Reading a Designed Nanobody Against a Mycobacterial Polyketide Cyclase

Our target is a polyketide cyclase from an unclassified Mycobacterium, and the sequence shown may be one domain of it. Enzymes of this family help fold and close polyketide chains into rings.

Target sequence: MPQVQVFADAHRSADSMWRELGGFHSIADWHPMITAASGEGEQPGAVRILETEDGLRWEERLTEYDPAQRIYRYEASLANLPIADFRGEFRIRPGGQHRSTAIWTAQFSVTDGDEKAASDAVRRFFRSGARAIERQYAMRPVAALRRRVRTLQRRL

The binder is a nanobody, a single antibody domain that reaches its target mainly through three loops, CDR1, CDR2 and CDR3. Residues in both chains are numbered straight along the sequences shown.

Starting nanobody: QVQLQESGGGLVQAGGSLRLSCAASGYTSSLAVTGWYRQAPGKEREFVAAIKRLDVLRYADSVKGRFTISRDNAKNTVYLQMNSLKPEDTAVYYCAARLEGKPEPGYWGQGTQVTVSS

Co-folded model of the target and the binder:
Amino acid sequence: MPQVQVFADAHRSADSMWRELGGFHSIADWHPMITAASGEGEQPGAVRILETEDGLRWEERLTEYDPAQRIYRYEASLANLPIADFRGEFRIRPGGQHRSTAIWTAQFSVTDGDEKAASDAVRRFFRSGARAIERQYAMRPVAALRRRVRTLQRRL
Amino acid sequence: QVQLQESGGGLVQAGGSLRLSCAASGYTSSLAVTGWYRQAPGKEREFVAAIKRLDVLRYADSVKGRFTISRDNAKNTVYLQMNSLKPEDTAVYYCAARLEGKPEPGYWGQGTQVTVSS
């Protein structure tokens, strides 16, 4: 059974990250590939419908929502991918007082064709979200250092 | 309640540039996505660009590489820098904002005219 797991490290507390990213329907507010979303509810059985810029349509049903552990789990149907029995998890793991990691995990069956191609499509969707998180919550010294190096070079 | 006010439209020759501004006022903390739509005479309103949470940027294919959306959070203002303008870009440009968790924009500005002459 294919399994896909993607991580995003952030210079933010786990509580702060969960507050911004942990809503089941909030994924459309921040995920780079999502062009349209619909659905309501934050309890098991709630459904979200996601459309992505490459034409995919995800129908996802919330199966577990645990804000105390900063986890939600869901099942999904994916149009135009040979994927069945999809089970997904999103969680925020603390890494210290001002550090956390967002983690996507998916497990699924491939119903037809190339298992690698199917897994790569799921991984690409997760990585797009992970890169947005890492870009936004990168450590501030890195950004400040890059600007300062440019300034010194110009003086020389 | 949220109010959106556009500015910066005008007349420009093809190849020129304009910068649109959208100032938001009122209860803006619930806004998840702010962006721009445009409507040319006789056509449907179409998506142009948006800035989402995490400063995630989206663009219509027709403007990628020419238009840049940005945000100044201190001023509650979103900008659209439009370069290499073409006559096909002529339209009324609307600022639009979407509340968190909603599928469509809930607030719209009154629009600002952009006219690109050949």
């Amino acid at each position: 059974m294919p399994q896909v797991q993607v991580f995003a490290d952030a210079h933010r507390s786990a509580d702060s990250m969960w507050r911004e990213l942990g809503g089941f329907h909030s994924i459309a507010d921040w995920h780079p590939m999502i062009t349209a979303a619909s659905g309501e509810g934050e309890q098991p059985g709630a459904v979200r419908i996601l459309e992505t810029e490459d034409g995919l349509r995800w129908e996802e049903r919330l199966t577990e929502y645990d804000p105390a552990q900063r986890i939600y789990r869901y099942e999904a149907s994916l149009a135009n991918l040979p994927i069945a029995d999809f089970r997904g998890e999103f969680r925020i793991r603390p890494g210290g007082q001002h550090r956390s990691t967002a983690i996507w995990t998916a497990q699924f069956s491939v119903t037809d064709g190339d298992e690698k191609a199917a897994s790569d499509a799921v991984r690409r969707f997760f990585r797009s979200g992970a890169r947005a998180i890492e870009r936004q919550y990168a450590m501030r010294p890195v950004a400040a250092l890059r600007r300062r190096v440019r300034t010194l070079q110009r003086r020389l | 309640q949220v109010q959106l006010q556009e500015s910066g439209g005008g007349l420009v020759q093809a190849g020129g540039s304009l910068r649109l501004s959208c100032a938001a006022s009122g209860y803006t903390s619930s806004l998840a996505v702010t962006g721009w739509y445009r409507q040319a005479p006789g056509k449907e309103r179409e998506f142009v660009a948006a800035i989402k949470r995490l400063d995630v940027l989206r663009y219509a294919d027709s403007v990628k590489g020419r238009f840049t959306i940005s945000r100044d959070n201190a001023k509650n203002t979103v900008y659209l820098q439009m370069n290499s303008l073409k006559p096909e870009d002529t339209a009324v440009y609307y600022c639009a904002a979407r509340l968190e968790g909603k599928p469509e924009p809930g607030y719209w500005g009154q629009g600002t005219q952009v006219t690109v002459s050949s």

The site combines a helical surface, where the target's Trp30, Ala132, Ile133, Gln136 and Tyr137 offer a largely greasy patch, with the acidic Asp29, a nearby loop around His31 to Ile34, and a strand edge at Thr35 to Ser38. In the starting model, CDR2 covers the patch and CDR3 lies beside Asp29. Every structure here, and every effect on binding, is a model's reasoned estimate; nothing has been measured at the bench. Each step changes the best design so far, so try to guess the result as each mutation appears.

Step 1. The mutation is L54I, in CDR2, and it is predicted to bind worse than the starting design, which stays in place. The binder's Leu54 packs against the target's Trp30, Ala132, Ile133, Gln136 and Tyr137. Ile54 keeps most of that but loses Ala132. Elsewhere, the binder's Arg53 no longer packs on Trp30, and Gly101 loses its backbone hydrogen bond to Asp29. Isoleucine is just as greasy, so the likely problem is its different shape.

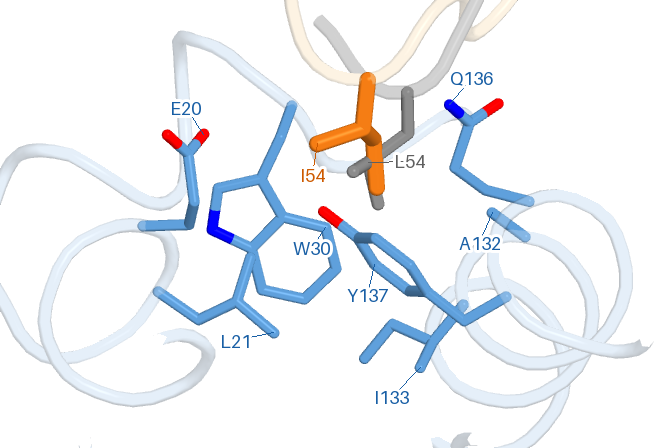
Close-up of L54I, with the old side chain in gray, the new one in orange and target residues, including Trp30, Ala132 and Tyr137, in blue. Here and below, any dashes link polar atoms that lie close in one sampled model; the text goes by what most predictions agree on, which may be fewer bonds.

Step 2. Next door in CDR2 comes R53L, and predicted affinity decreases; the starting design is kept. Both Arg53 and Leu53 pack on the target's Asp29 and Trp30, and both share a backbone-to-backbone hydrogen bond with Asp29. Away from the mutation, the binder's Pro103 gains packing on Ala37, and Glu100 no longer sits close to Asp29. None of this accounts for the drop, so the contacts leave it unexplained.

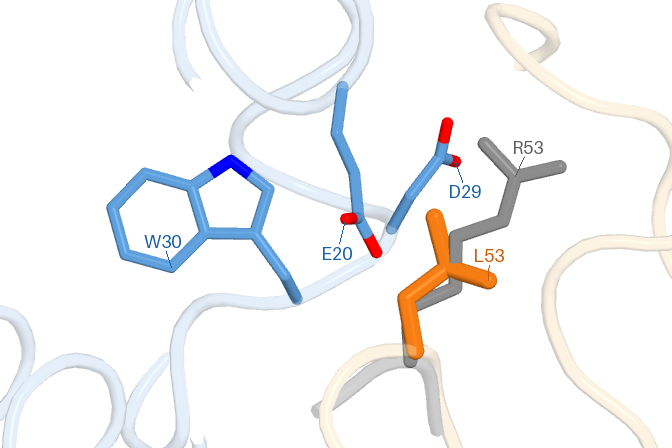
Close-up of R53L, with the target's Glu20, Asp29 and Trp30.

Step 3. K52R, also in CDR2, is predicted to bind much more weakly, and the starting design remains the best so far. The binder's Lys52 is busy: its side chain hydrogen-bonds to the backbone of the target's Ala28, His31 and Ile34, and it packs on Asp29 and Trp30. With Arg52 the model no longer settles on a reliable placement. The positive charge is unchanged, so arginine's greater bulk is the likelier obstacle.

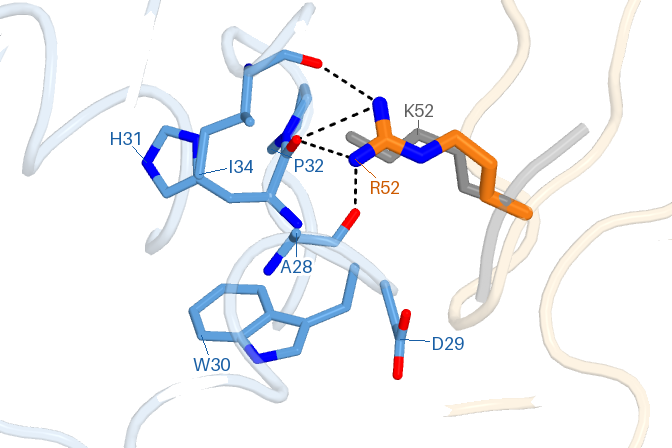
Close-up of K52R, with the target's Ala28, Asp29, Trp30, His31 and Ile34.

Step 4. Here K52R returns together with L54D, and the pair is expected to reduce affinity greatly; the starting design stands. The old Lys52 and Leu54 make the contacts already described, and the model gives neither replacement a dependable position. An acidic Asp54 would seem a poor match for a greasy patch, but K52R alone already did severe predicted damage, so the share owed to L54D is unknown.

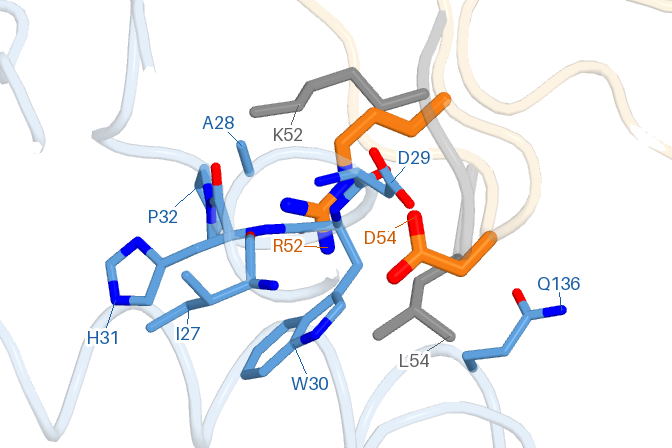
Close-up of K52R and L54D, laid onto the earlier design's pose, with the target's Ala28, Asp29, Trp30, His31 and Gln136.

Step 5. Moving to CDR3, E100R is predicted to bind better, and it becomes the best design so far. The binder's Glu100 sits near the target's Asp29, negative beside negative. Arg100 makes only slight contact with Arg19 and Asp29, so it gains no firm grip. The likely benefit is electrical: a repulsion is removed, and a positive charge now lies near an acidic residue.

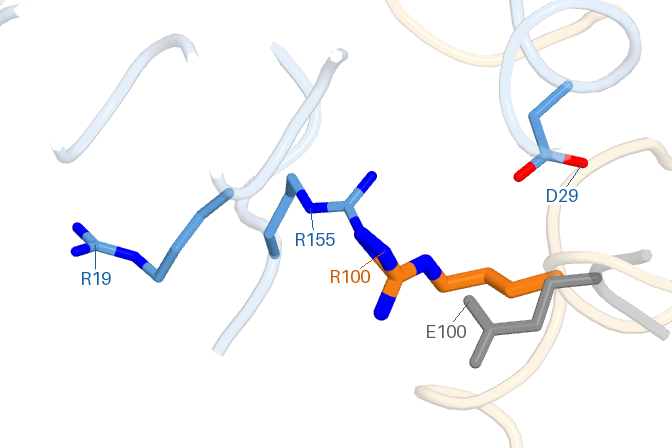
Close-up of E100R, with the target's Arg19, Asp29 and Arg155.

Step 6. In CDR2, D55E is expected to hurt badly, so the design carrying Arg100 is retained. The binder's Asp55 only grazes the target's Gln136, yet with Glu55 the model loses its confident placement. The charge is the same and the side chain is longer, so crowding is possible, but so slight a contact doesn't really explain so large a fall.

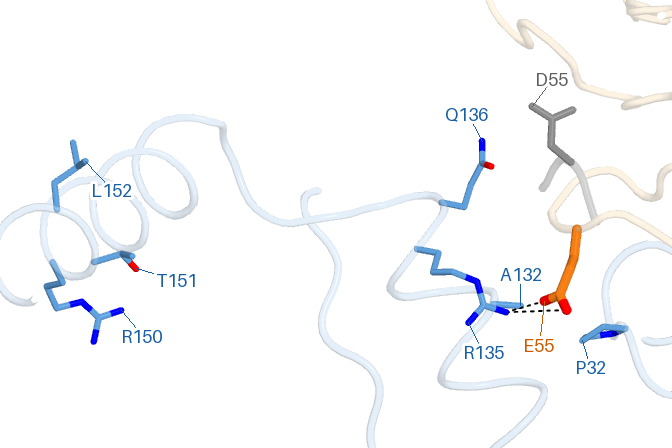
Close-up of D55E, with the target's Pro32, Ala132, Arg135, Gln136 and Arg150.

Step 7. R58P, toward the end of CDR2, brings a large decrease in predicted affinity, and the best design so far is unchanged. The binder's Arg58 packs on the target's Thr35, on the strand. Pro58 has no trustworthy placement in the model. Proline is shorter, uncharged and rigid, and any of these traits may be to blame.

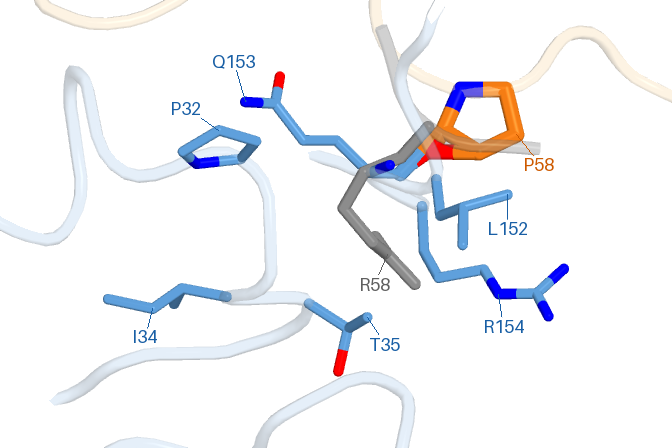
Close-up of R58P, with the target's Pro32, Ile34, Thr35 and Leu152.

Step 8. Two mutations arrive together, L54S in CDR2 and P103D in CDR3, and the result is predicted to bind far more weakly; it is not carried forward. The binder's Leu54 now packs on the target's Glu20, Trp30, Ile133, Gln136 and Tyr137, while Pro103 packs on Ala37 and Ser38. Neither Ser54 nor Asp103 is placed with confidence. Both changes swap a nonpolar side chain for a polar one, which probably suits these surfaces less, but the pair cannot be separated.

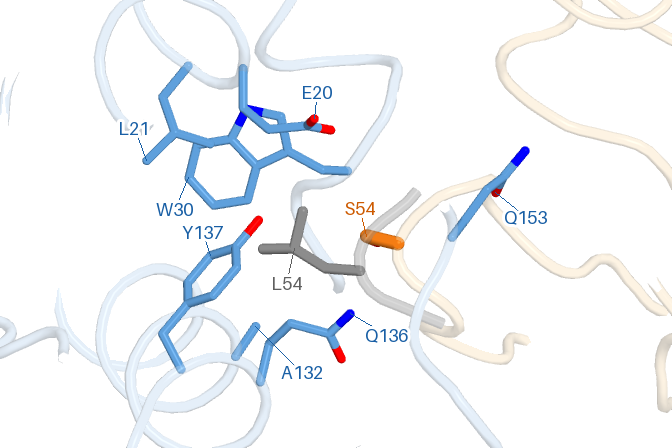
Close-up of L54S, laid onto the earlier design's pose, with the target's Glu20, Trp30, Ala132, Gln136 and Tyr137.

Step 9. R100L revisits the CDR3 position changed in step 5, and it is predicted to bind much worse, so Arg100 stays. Arg100 lightly touches the target's Arg19 and Asp29; Leu100 only brushes Asp29. Little contact is lost, which points toward charge: leucine cannot offer Asp29 a positive partner.

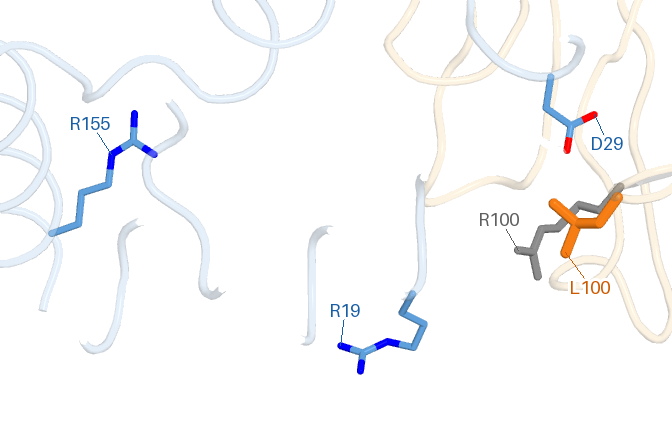
Close-up of R100L, with the target's Arg19, Asp29 and Arg155.

Step 10. With D55L, in CDR2, affinity is expected to fall, though less drastically than with D55E, and the best design so far holds. Asp55 and Leu55 alike make only a faint contact with the target's Gln136. The contacts therefore offer no explanation.

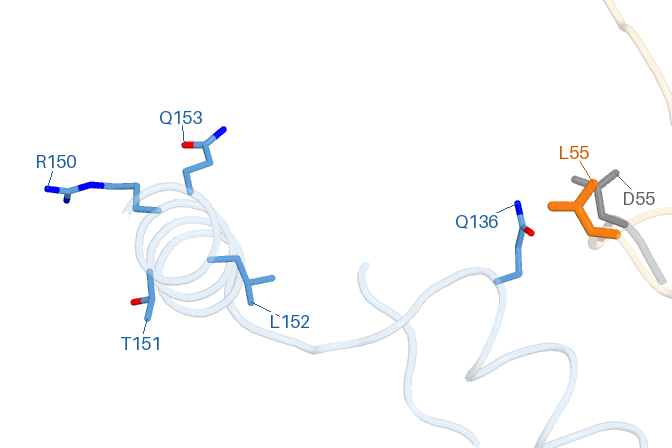
Close-up of D55L, with the target's Gln136, Arg150, Thr151, Leu152 and Gln153.

Step 11. V33H in CDR1 and R98D in CDR3 are made together, and they are predicted to hurt binding severely; neither is kept. The binder's Val33 packs on the target's Asp29. Arg98 forms a salt bridge with Asp29, and its side chain packs on Ala28 and hydrogen-bonds to that residue's backbone. His33 and Asp98 hold no lasting contact with the target. Replacing Arg98 with an acid likely turns attraction to Asp29 into repulsion, though the part played by V33H is unresolved.

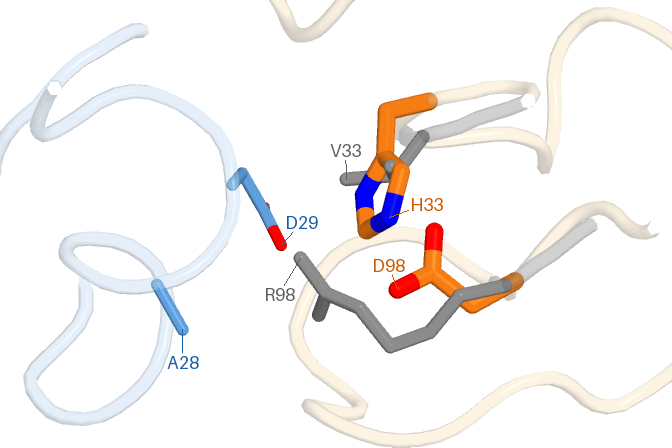
Close-up of V33H and R98D, with the target's Ala28 and Asp29.

Step 12. G101N, in CDR3, is predicted to bind more tightly, and it becomes the best design so far. The binder's Gly101 offers only a backbone hydrogen bond to the target's Asp29. Asn101 keeps it, packs on Gly23, His25 and Ser26, and adds side-chain hydrogen bonds to the backbone of His25 and Ser26. Nearby contacts shift too: Arg53 moves its packing from Trp30 to Glu20, Arg98 trades the backbone of Ala28 for that of His25, Arg100 reaches the backbone of Arg19, and Lys52 loses its bond to Ala28. The gain probably comes from a small polar side chain where there was none.

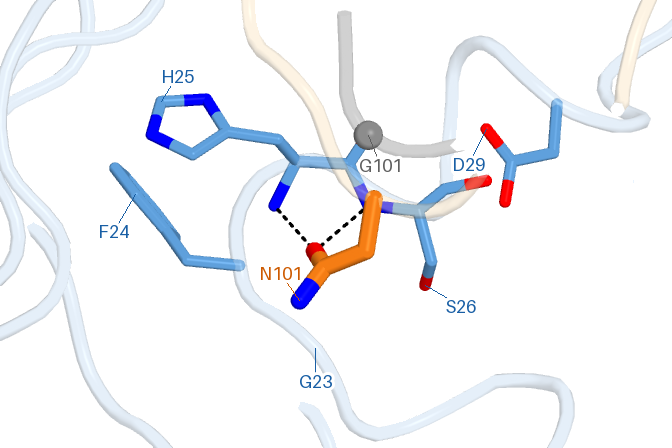
Close-up of G101N, with the target's Gly23, Phe24, His25, Ser26 and Asp29.

Step 13. R53L comes back, now paired with P105I in CDR3, and predicted affinity increases; this pair is carried forward. The binder's Arg53 has a salt bridge with the target's Glu20 and packs on Glu20 and Asp29. Leu53 gives up Glu20, packs on Asp29 and Trp30, and keeps the backbone bond with Asp29. Pro105 merely grazes Ala37, and Ile105 has no stable target contact. Elsewhere, Lys52 regains the backbone of Ala28, Leu54 regains Ala132, and Asn101 hydrogen-bonds to Glu42, while Arg98 loses its bond to His25, Arg100 its bond to Arg19, and Pro103 a backbone bond with Ser38. R53L alone looked worse in step 2, on a different background, so the credit cannot be assigned.

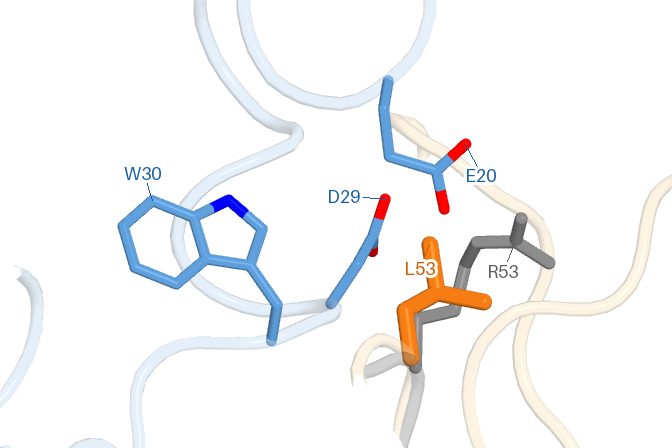
Close-up of R53L, with the target's Glu20, Asp29 and Trp30.

Step 14. E104I, in CDR3, is predicted to bind far worse, and the best design so far stays. The binder's Glu104 packs on the target's Ser38 and Gly39 and hydrogen-bonds through its side chain to the backbone of Gly39. Ile104 keeps only Ser38. Leu53 also leaves Trp30, and Asn101 loses Glu42; a new salt bridge from Lys102 to Glu42 does not make up for it. The likely reason is that isoleucine's side chain cannot hydrogen-bond.

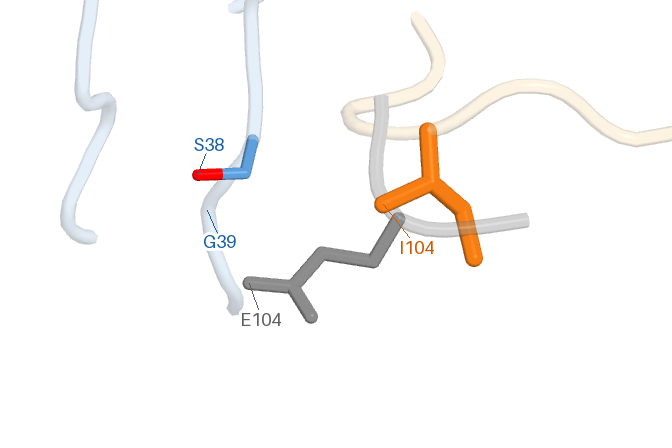
Close-up of E104I, with the target's Ser38 and Gly39.

Step 15. Two CDR2 mutations, L53V and R58L, are expected to reduce affinity sharply when combined, and they are dropped. Val53 keeps the backbone bond with the target's Asp29 and the packing on Trp30, but no longer packs on Asp29. Arg58 packs on Thr35, whereas Leu58 only skims Pro32, Ile34 and Thr35. In CDR3, Glu104 loses its hold on Gly39, and Asn101 its bond to Glu42. Valine's smaller size may matter, as may the charge lost at 58; the pair leaves that open.

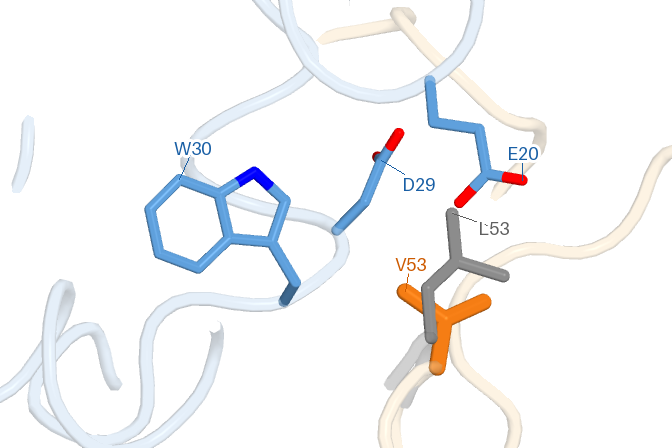
Close-up of L53V, with the target's Glu20, Asp29 and Trp30.

Step 16. R58H in CDR2 is joined by N101G in CDR3, and the double mutant is predicted to bind more weakly, so it is set aside. His58 swaps packing on the target's Thr35 for a hydrogen bond to the backbone of Pro32. Gly101 retains the backbone bond to Asp29 but loses every side-chain contact with Gly23, His25, Ser26 and Glu42. That loss is a plausible cause, in keeping with step 12, though R58H may contribute.

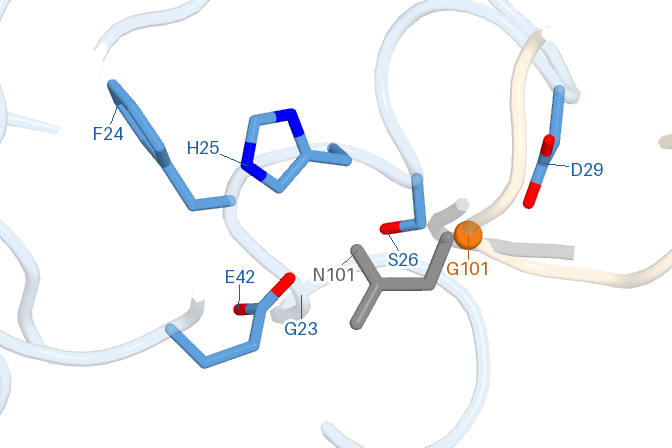
Close-up of N101G, with the target's Gly23, His25, Ser26, Asp29 and Glu42.

The best design overall is the one from step 13, carrying R53L, E100R, G101N and P105I. It is predicted to bind far better than the starting nanobody, and its modelled interface is confident.

Final nanobody: QVQLQESGGGLVQAGGSLRLSCAASGYTSSLAVTGWYRQAPGKEREFVAAIKLLDVLRYADSVKGRFTISRDNAKNTVYLQMNSLKPEDTAVYYCAARLRNKPEIGYWGQGTQVTVSS

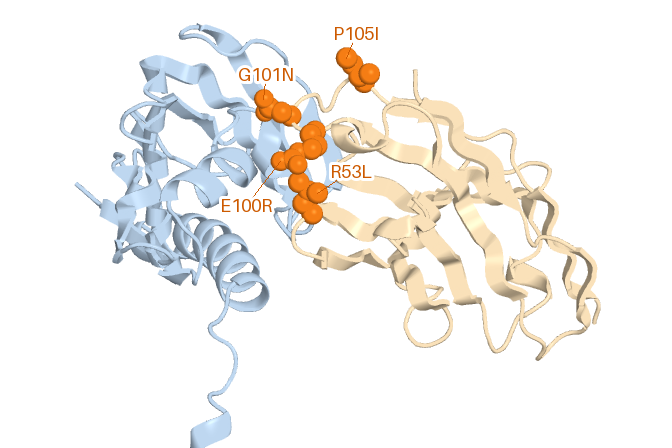
The whole final complex, with the target in pale blue, the binder in pale orange, and the side chains that differ from the start as orange spheres.

So what does this target want from a binder? The predictions favor a greasy anchor at position 54, set against Trp30, Ile133 and Tyr137. Leucine does better than isoleucine there, and the polar replacements failed, though only in company with other mutations. At 52 they favor lysine, whose side chain reaches several backbone groups; arginine is no substitute, despite its equal charge.

Around the target's Asp29, they favor positive charge. Arginine at 100 outdoes both glutamate and leucine, and in the final model it forms a salt bridge with Glu20. Arg98 bridges Asp29 directly, and an acid there looks unwise, although it was tried only alongside V33H. At 101, a small polar side chain such as asparagine suits the loop from Gly23 to Ser26. At 104, glutamate is favored for its hydrogen bond to the backbone of Gly39, and a purely greasy side chain should be avoided.

Other positions call for more caution. Asp55 is best left alone, even though its contacts do not say why. Arg58 is worth keeping: proline alone did badly, while leucine and histidine were tested only in pairs. Leucine at 53 belongs to the best design, but its value seems to depend on its surroundings or on its partner at 105. The general lesson is to match greasy with greasy and positive with negative, to satisfy exposed backbone groups, and to remember that a similar side chain is not always an equivalent one.